The target was a predicted DNA binding protein from Halogeometricum borinquense, possibly a single domain of it: MLEYTFRIRHEGCWTENLNDRFPDISAAIIYSYRLLGISITMIEATNVSDADAFVEWLNDHEVMTVAQLVSYDADRETAFVSLAGDYETDTEPVLNVLLRNRCFPTVPATVTGGREHWSVIASDHEQVSRTHEELQKIGHVEVDSLRTPELDRLLTGLSEVKQGCPRSLAAPA

The starting design was a 73-residue minibinder: MKTVTIKKVIKDFEENVRFAESIGDEKMAEMLKENLENIKDPYEGKDDISKDDLIKLVMDFEIHIFKKQKEAS

The site lay mainly across the target's strands. The binder's first helix met target Tyr33 through Leu36 and reached toward Leu99 and Phe104, while its second covered Tyr31 and Tyr33. Its third ran over a largely hydrophobic surface that included Ile38, Met42, Val70 and Phe80. All structures and outcomes here are model predictions, and experiments might show something different.

## Design 1

Carrying Met28Gln + Lys67Glu, the predicted complex appeared less stable than the starting one. In the binder's second helix, Met28 had touched target Tyr31 and Tyr33, whereas glutamine kept only Tyr31. In the third, Glu67 lost lysine's hydrogen bond to the target Val70 backbone, which a carboxylate cannot donate. Either loss could have mattered.

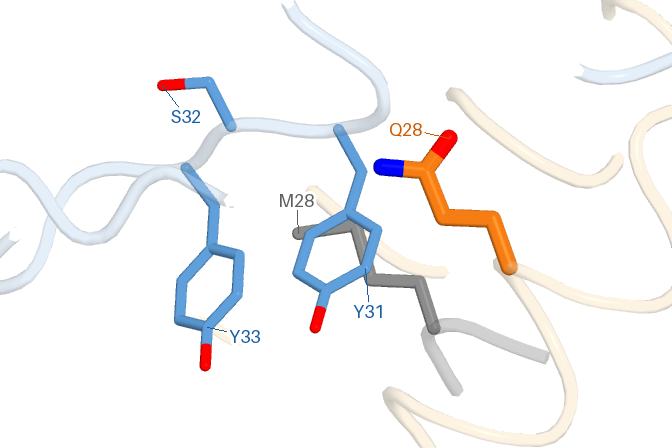
Met28Gln near target Tyr31 and Tyr33, with the old side chain gray, the new one orange and target residues blue. Dashes in these pictures mark polar contacts in a single prediction; the text goes by what most predictions agree on, which may be fewer bonds.

## Design 2

Variant Phe19Met behaved in the model as an improved binder and became the running best. On the first helix, phenylalanine had touched target Leu99 and Phe104, while methionine retained just Leu99. A flexible hydrophobic chain may fit there more comfortably than a rigid ring, though the contacts alone did not explain the gain.

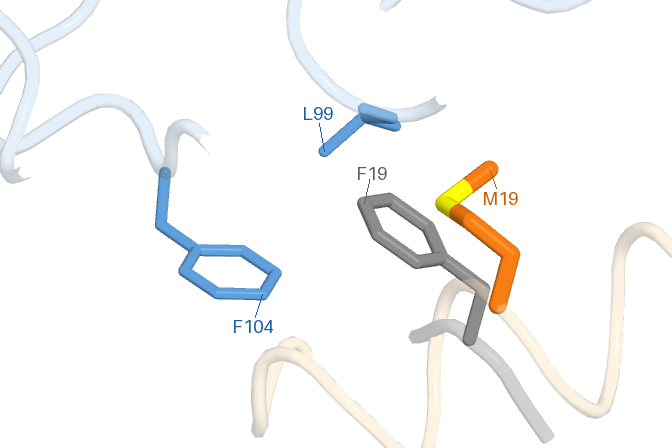
Phe19Met beside target Leu99 and Phe104.

## Design 3

The Leu54Tyr + Phe66Trp variant was predicted to engage the target far less strongly than the running best. Both third-helix residues kept their partners and reached further, Tyr54 to target Leu36 and Trp66 to Ile30. The larger rings may have crowded the interface, so added contact need not mean better fit.

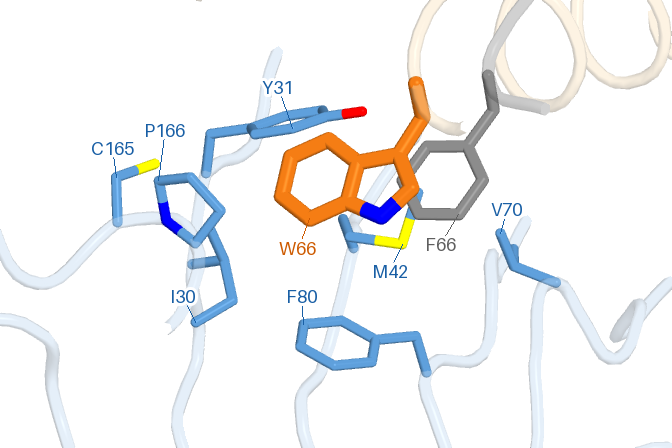
Phe66Trp among target Ile30, Tyr31, Met42 and Phe80.

## Design 4

With Val58Arg + Lys70Leu, the modelled complex appeared far less stable, and the binder could not be placed reliably. Its Val58 had rested against target Leu35, and its Lys70 against Phe80. Forcing a long, charged arginine into hydrophobic surroundings is a plausible cause, but was not tested alone.

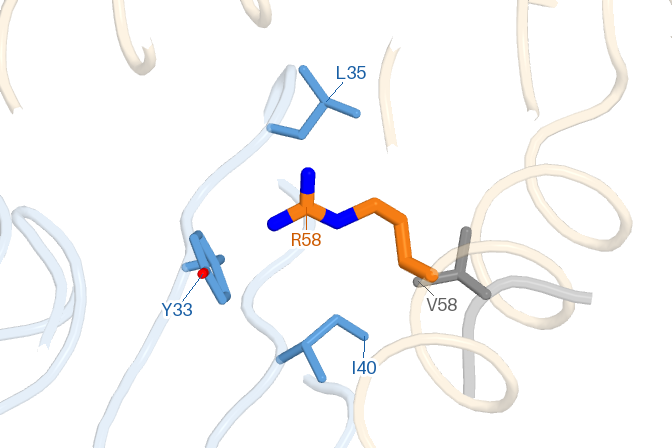
Val58Arg near target Tyr33, Leu35 and Ile40.

## Design 5

Variant Ile23Ala + Lys46Asn was a better binder in the prediction, and both substitutions were carried forward. Alanine, on the first helix, still touched target Phe104, so a methyl group apparently sufficed. Loop position 46 had no lasting target contact before or after. Elsewhere, binder Glu62 gained a hydrogen bond to Tyr33, while Lys67 lost its bond to Val70. Neither substitution could be credited alone.

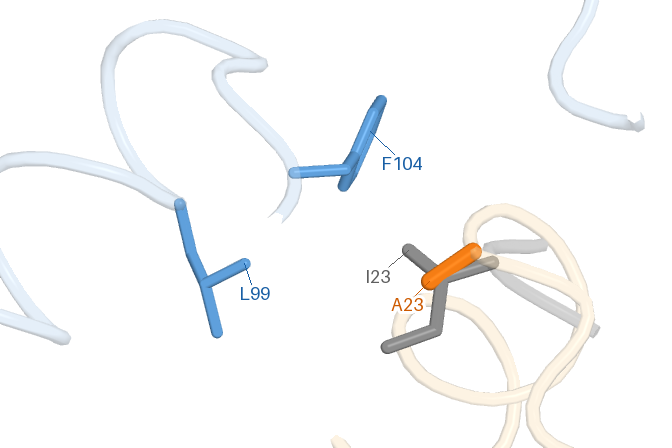
Ile23Ala near target Leu99 and Phe104.

## Design 6

The Ile55Val + Ile63Leu variant was computed to bind less strongly than the running best. On the third helix, the shorter Val55 kept target Ile38 but lost Thr65. Leu63 kept Val70 but gave up Gln68 and Ser82. Isoleucine's length and branching seemed to suit these strands better than its close relatives did.

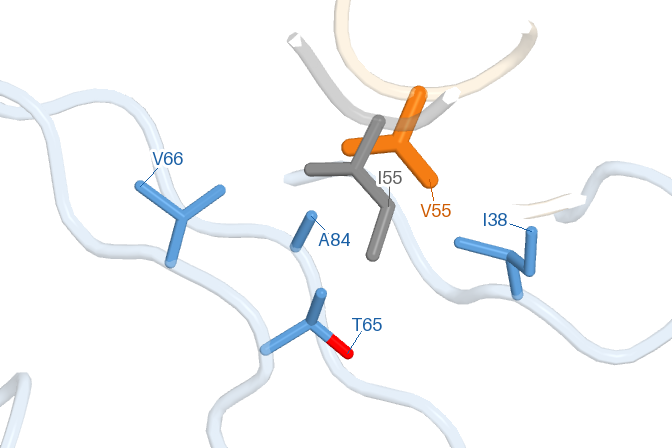
Ile55Val among target Ile38, Thr65, Val66 and Ala84.

## Design 7

Carrying Asp12Lys + Met28Glu, the predicted complex looked much less stable. Lys12, on the first helix, still touched target Leu36 but lost aspartate's hydrogen bond to its backbone. Glu28 left both Tyr31 and Tyr33. As in design 1, a polar group seemed a poor replacement for methionine against these rings.

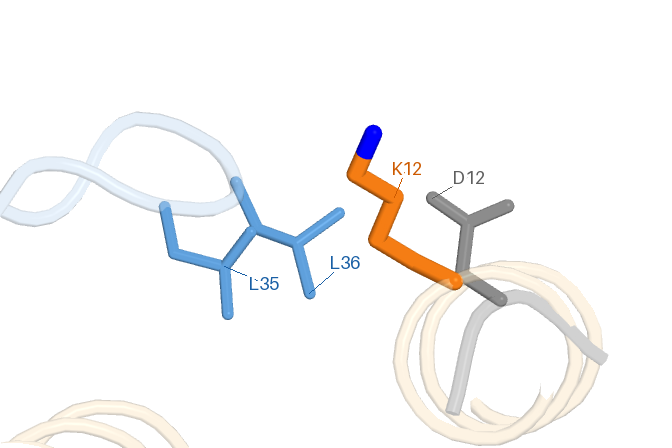
Asp12Lys near target Leu35 and Leu36, with the old binder overlaid on the new pose.

## Design 8

Variant Val4Tyr + Leu32His behaved as an improved binder in the model and became the running best. On the binder's strand, Tyr4 kept valine's contact with target Leu36 and added a hydrogen bond to Glu88, which also gained a salt bridge from binder Lys2. His32, on the second helix, touched Tyr33 as leucine had. The new polar links may explain the gain, although histidine could have contributed.

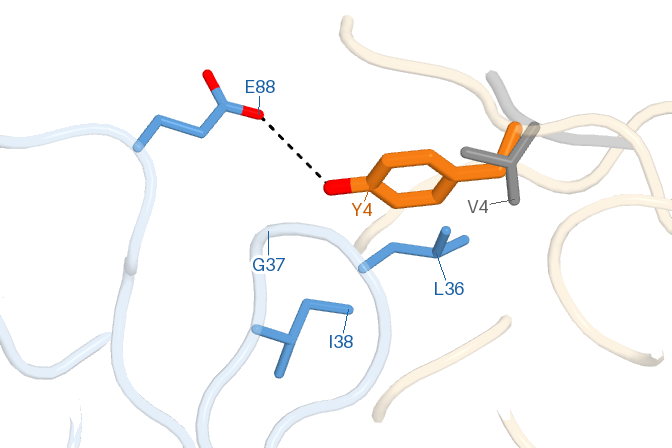
Val4Tyr near target Leu36, Ile38 and Glu88.

## Design 9

The Ala23Gln + Val58Ala variant was expected to engage the target far more weakly than the running best. Polar Gln23 lost alanine's contact with target Phe104. Position 58 only grazed Tyr33 and Leu35 either way, but binder Glu62, a turn along the helix, lost its hydrogen bond to Tyr33 and gained one to Ser82. Valine may have helped support the local packing.

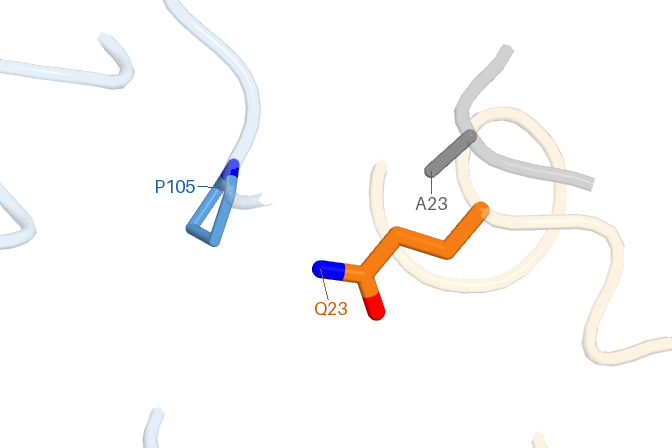
Ala23Gln near target Pro105, with the old binder overlaid on the new pose.

## Design 10

With Asp12Ile + Glu62Met, the modelled complex appeared far less stable. Ile12 touched target Leu35 and Leu36 but lost the backbone hydrogen bond. Met62 traded glutamate's hydrogen bonds to Tyr31 and Tyr33 for nonpolar contact with Tyr31 and Ile40. The binder also shifted, suggesting that the carboxylates had helped hold it in register.

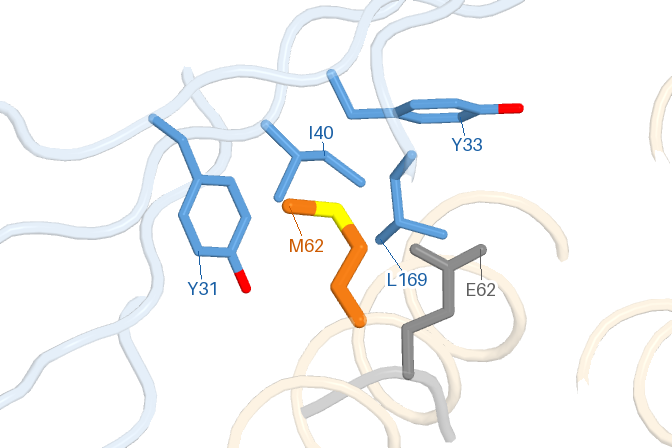
Glu62Met near target Tyr31, Tyr33 and Ile40, with the old binder overlaid on the new pose.

## Design 11

Variant Lys2Asp + Ile55Val was predicted to be a severely compromised binder. Aspartate, near the binder's amino terminus, broke the salt bridge with target Glu88 and would be expected to repel it. Val55 kept Ile38, Thr65 and Ala84 this time. That pointed toward the charge reversal, though valine had also featured in the weaker design 6.

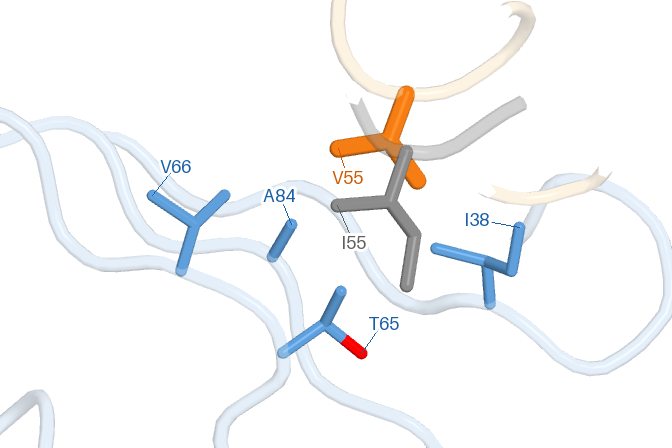
Ile55Val against target Ile38, Thr65 and Ala84.

## Design 12

The Met31Ile + Phe66Ile variant bound less strongly than the running best in the prediction. Ile31, on the second helix, lost methionine's contact with target Tyr31. Ile66 touched Val70 in place of Met42 and Phe80. These branched side chains probably lacked the reach of the originals.

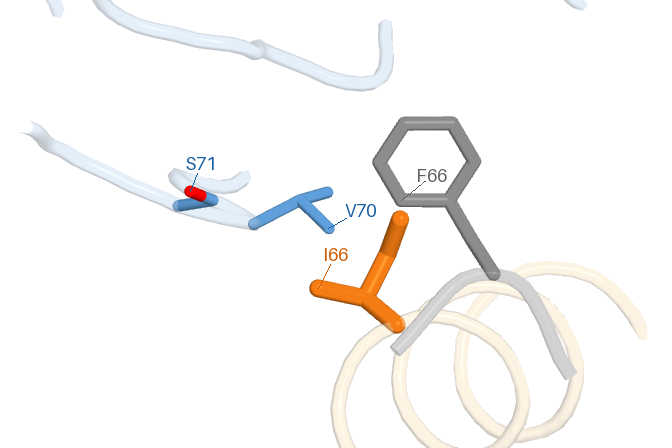
Phe66Ile near target Val70 and Ser71, with the old binder overlaid on the new pose.

## Design 13

Carrying Ile55Trp + Glu62Met, the computed complex appeared far less stable, with no dependable binding position. Tryptophan may have been too bulky for isoleucine's place among target Ile38, Thr65 and Ala84. Methionine, as in design 10, could not replace glutamate's hydrogen bonding to the tyrosines.

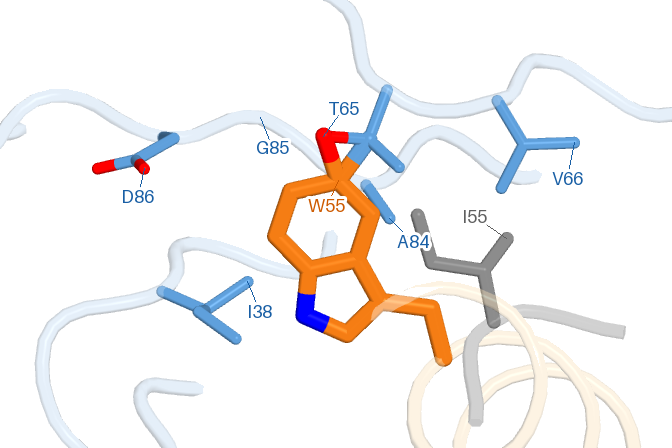
Ile55Trp near target Ile38, Thr65 and Ala84.

## Design 14

Variant Phe13Gln + Leu54Ile was modelled as a much poorer binder. Phe13, on the first helix, had lain against target Tyr33 and Leu35, whereas glutamine only brushed Leu35. Ile54 moved from Leu35 to Ile38. Together they left Leu35 with less hydrophobic cover, a likely cost.

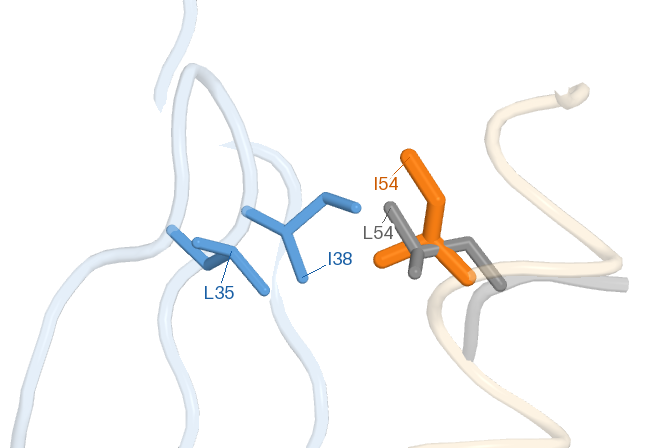
Leu54Ile near target Leu35 and Ile38.

## Design 15

The Phe13Ile + Asn16Tyr variant was predicted to hold the target far less strongly than the running best. Ile13 kept target Leu35 but lost Tyr33. Tyr16 preserved the hydrogen bond to the Arg34 backbone and added contact with Tyr33 and Arg34. Further along, binder Met19, Ala23 and Met28 each lost a partner, perhaps because the new ring displaced the helices.

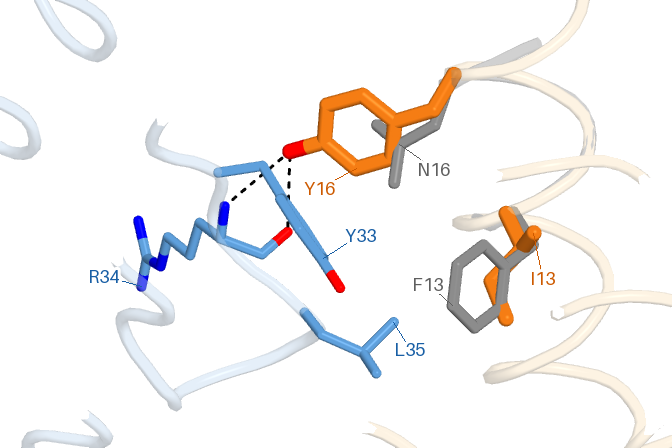
Phe13Ile + Asn16Tyr near target Tyr33, Arg34 and Leu35, with the old binder overlaid on the new pose.

## Design 16

With Lys67Leu, the predicted complex appeared less stable. Leucine still touched target Val70 but could not make lysine's hydrogen bond to its backbone, which was present again in the running best. This single substitution argued for lysine, as design 1 had hinted. The bond may not be the whole reason, since design 5 improved without it.

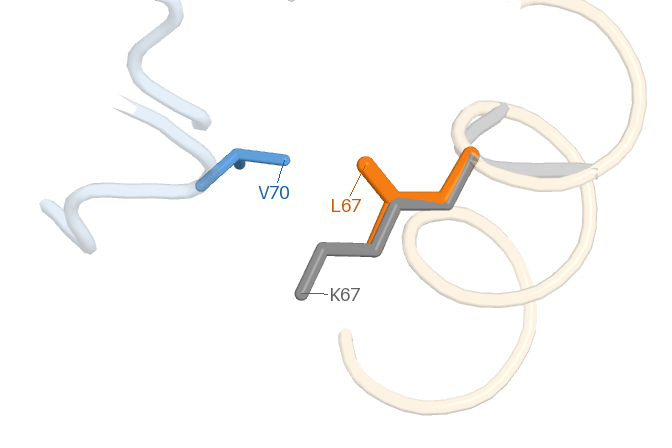
Lys67Leu beside target Val70.

## Design 17

Variant Lys2Arg behaved in the model as roughly equivalent to the running best, and was not carried forward. Arginine kept the salt bridge with target Glu88. Taken with design 11, this suggested that positive charge mattered more than which residue supplied it.

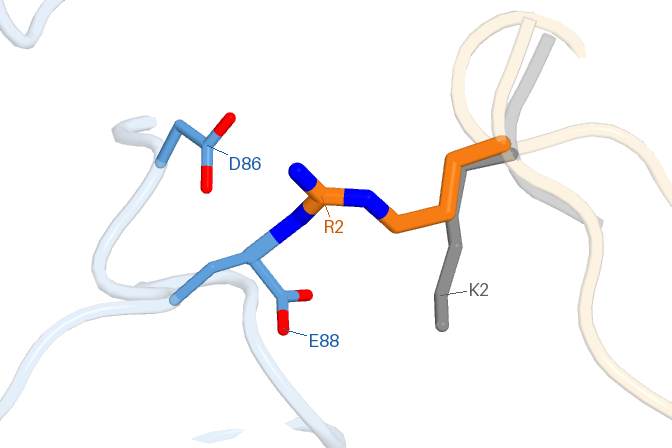
Lys2Arg near target Asp86 and Glu88.

## The overall best

Design 8 was the overall best, predicted to bind far better than the start, with a confidently modelled interface. It carried Val4Tyr + Phe19Met + Ile23Ala + Leu32His + Lys46Asn: MKTYTIKKVIKDFEENVRMAESAGDEKMAEMHKENLENIKDPYEGNDDISKDDLIKLVMDFEIHIFKKQKEAS

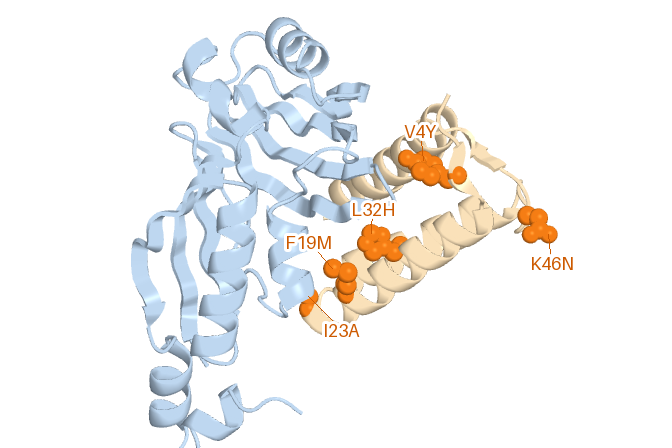
The final complex, with the target pale blue, the binder pale orange and the side chains that differ from the start as orange spheres.

The predictions favored closely fitted hydrophobic side chains over the target's strands, though most evidence came from paired substitutions. Binder Phe13 and Leu54 covered target Leu35, Met28 and Met31 met Tyr31, Ile55 sat against Ile38, Ile63 against Val70, and Phe66 against Met42 and Phe80. Toward Leu99 and Phe104, modest nonpolar residues were preferred, namely Met19 and Ala23.

They also favored specific polar partners: binder Asp12 and Asn16 for the target backbone at Leu36 and Arg34, Glu62 for Tyr31 and Tyr33, and Lys67 for the Val70 backbone. Target Glu88 was best served by Tyr4 and a positive charge at binder position 2.

What the predictions disfavored was larger rings at binder positions 54, 55 and 66, polar or charged residues at 13, 23, 28 and 58, negative charge at 2, and hydrophobic replacements at 12, 62 and 67.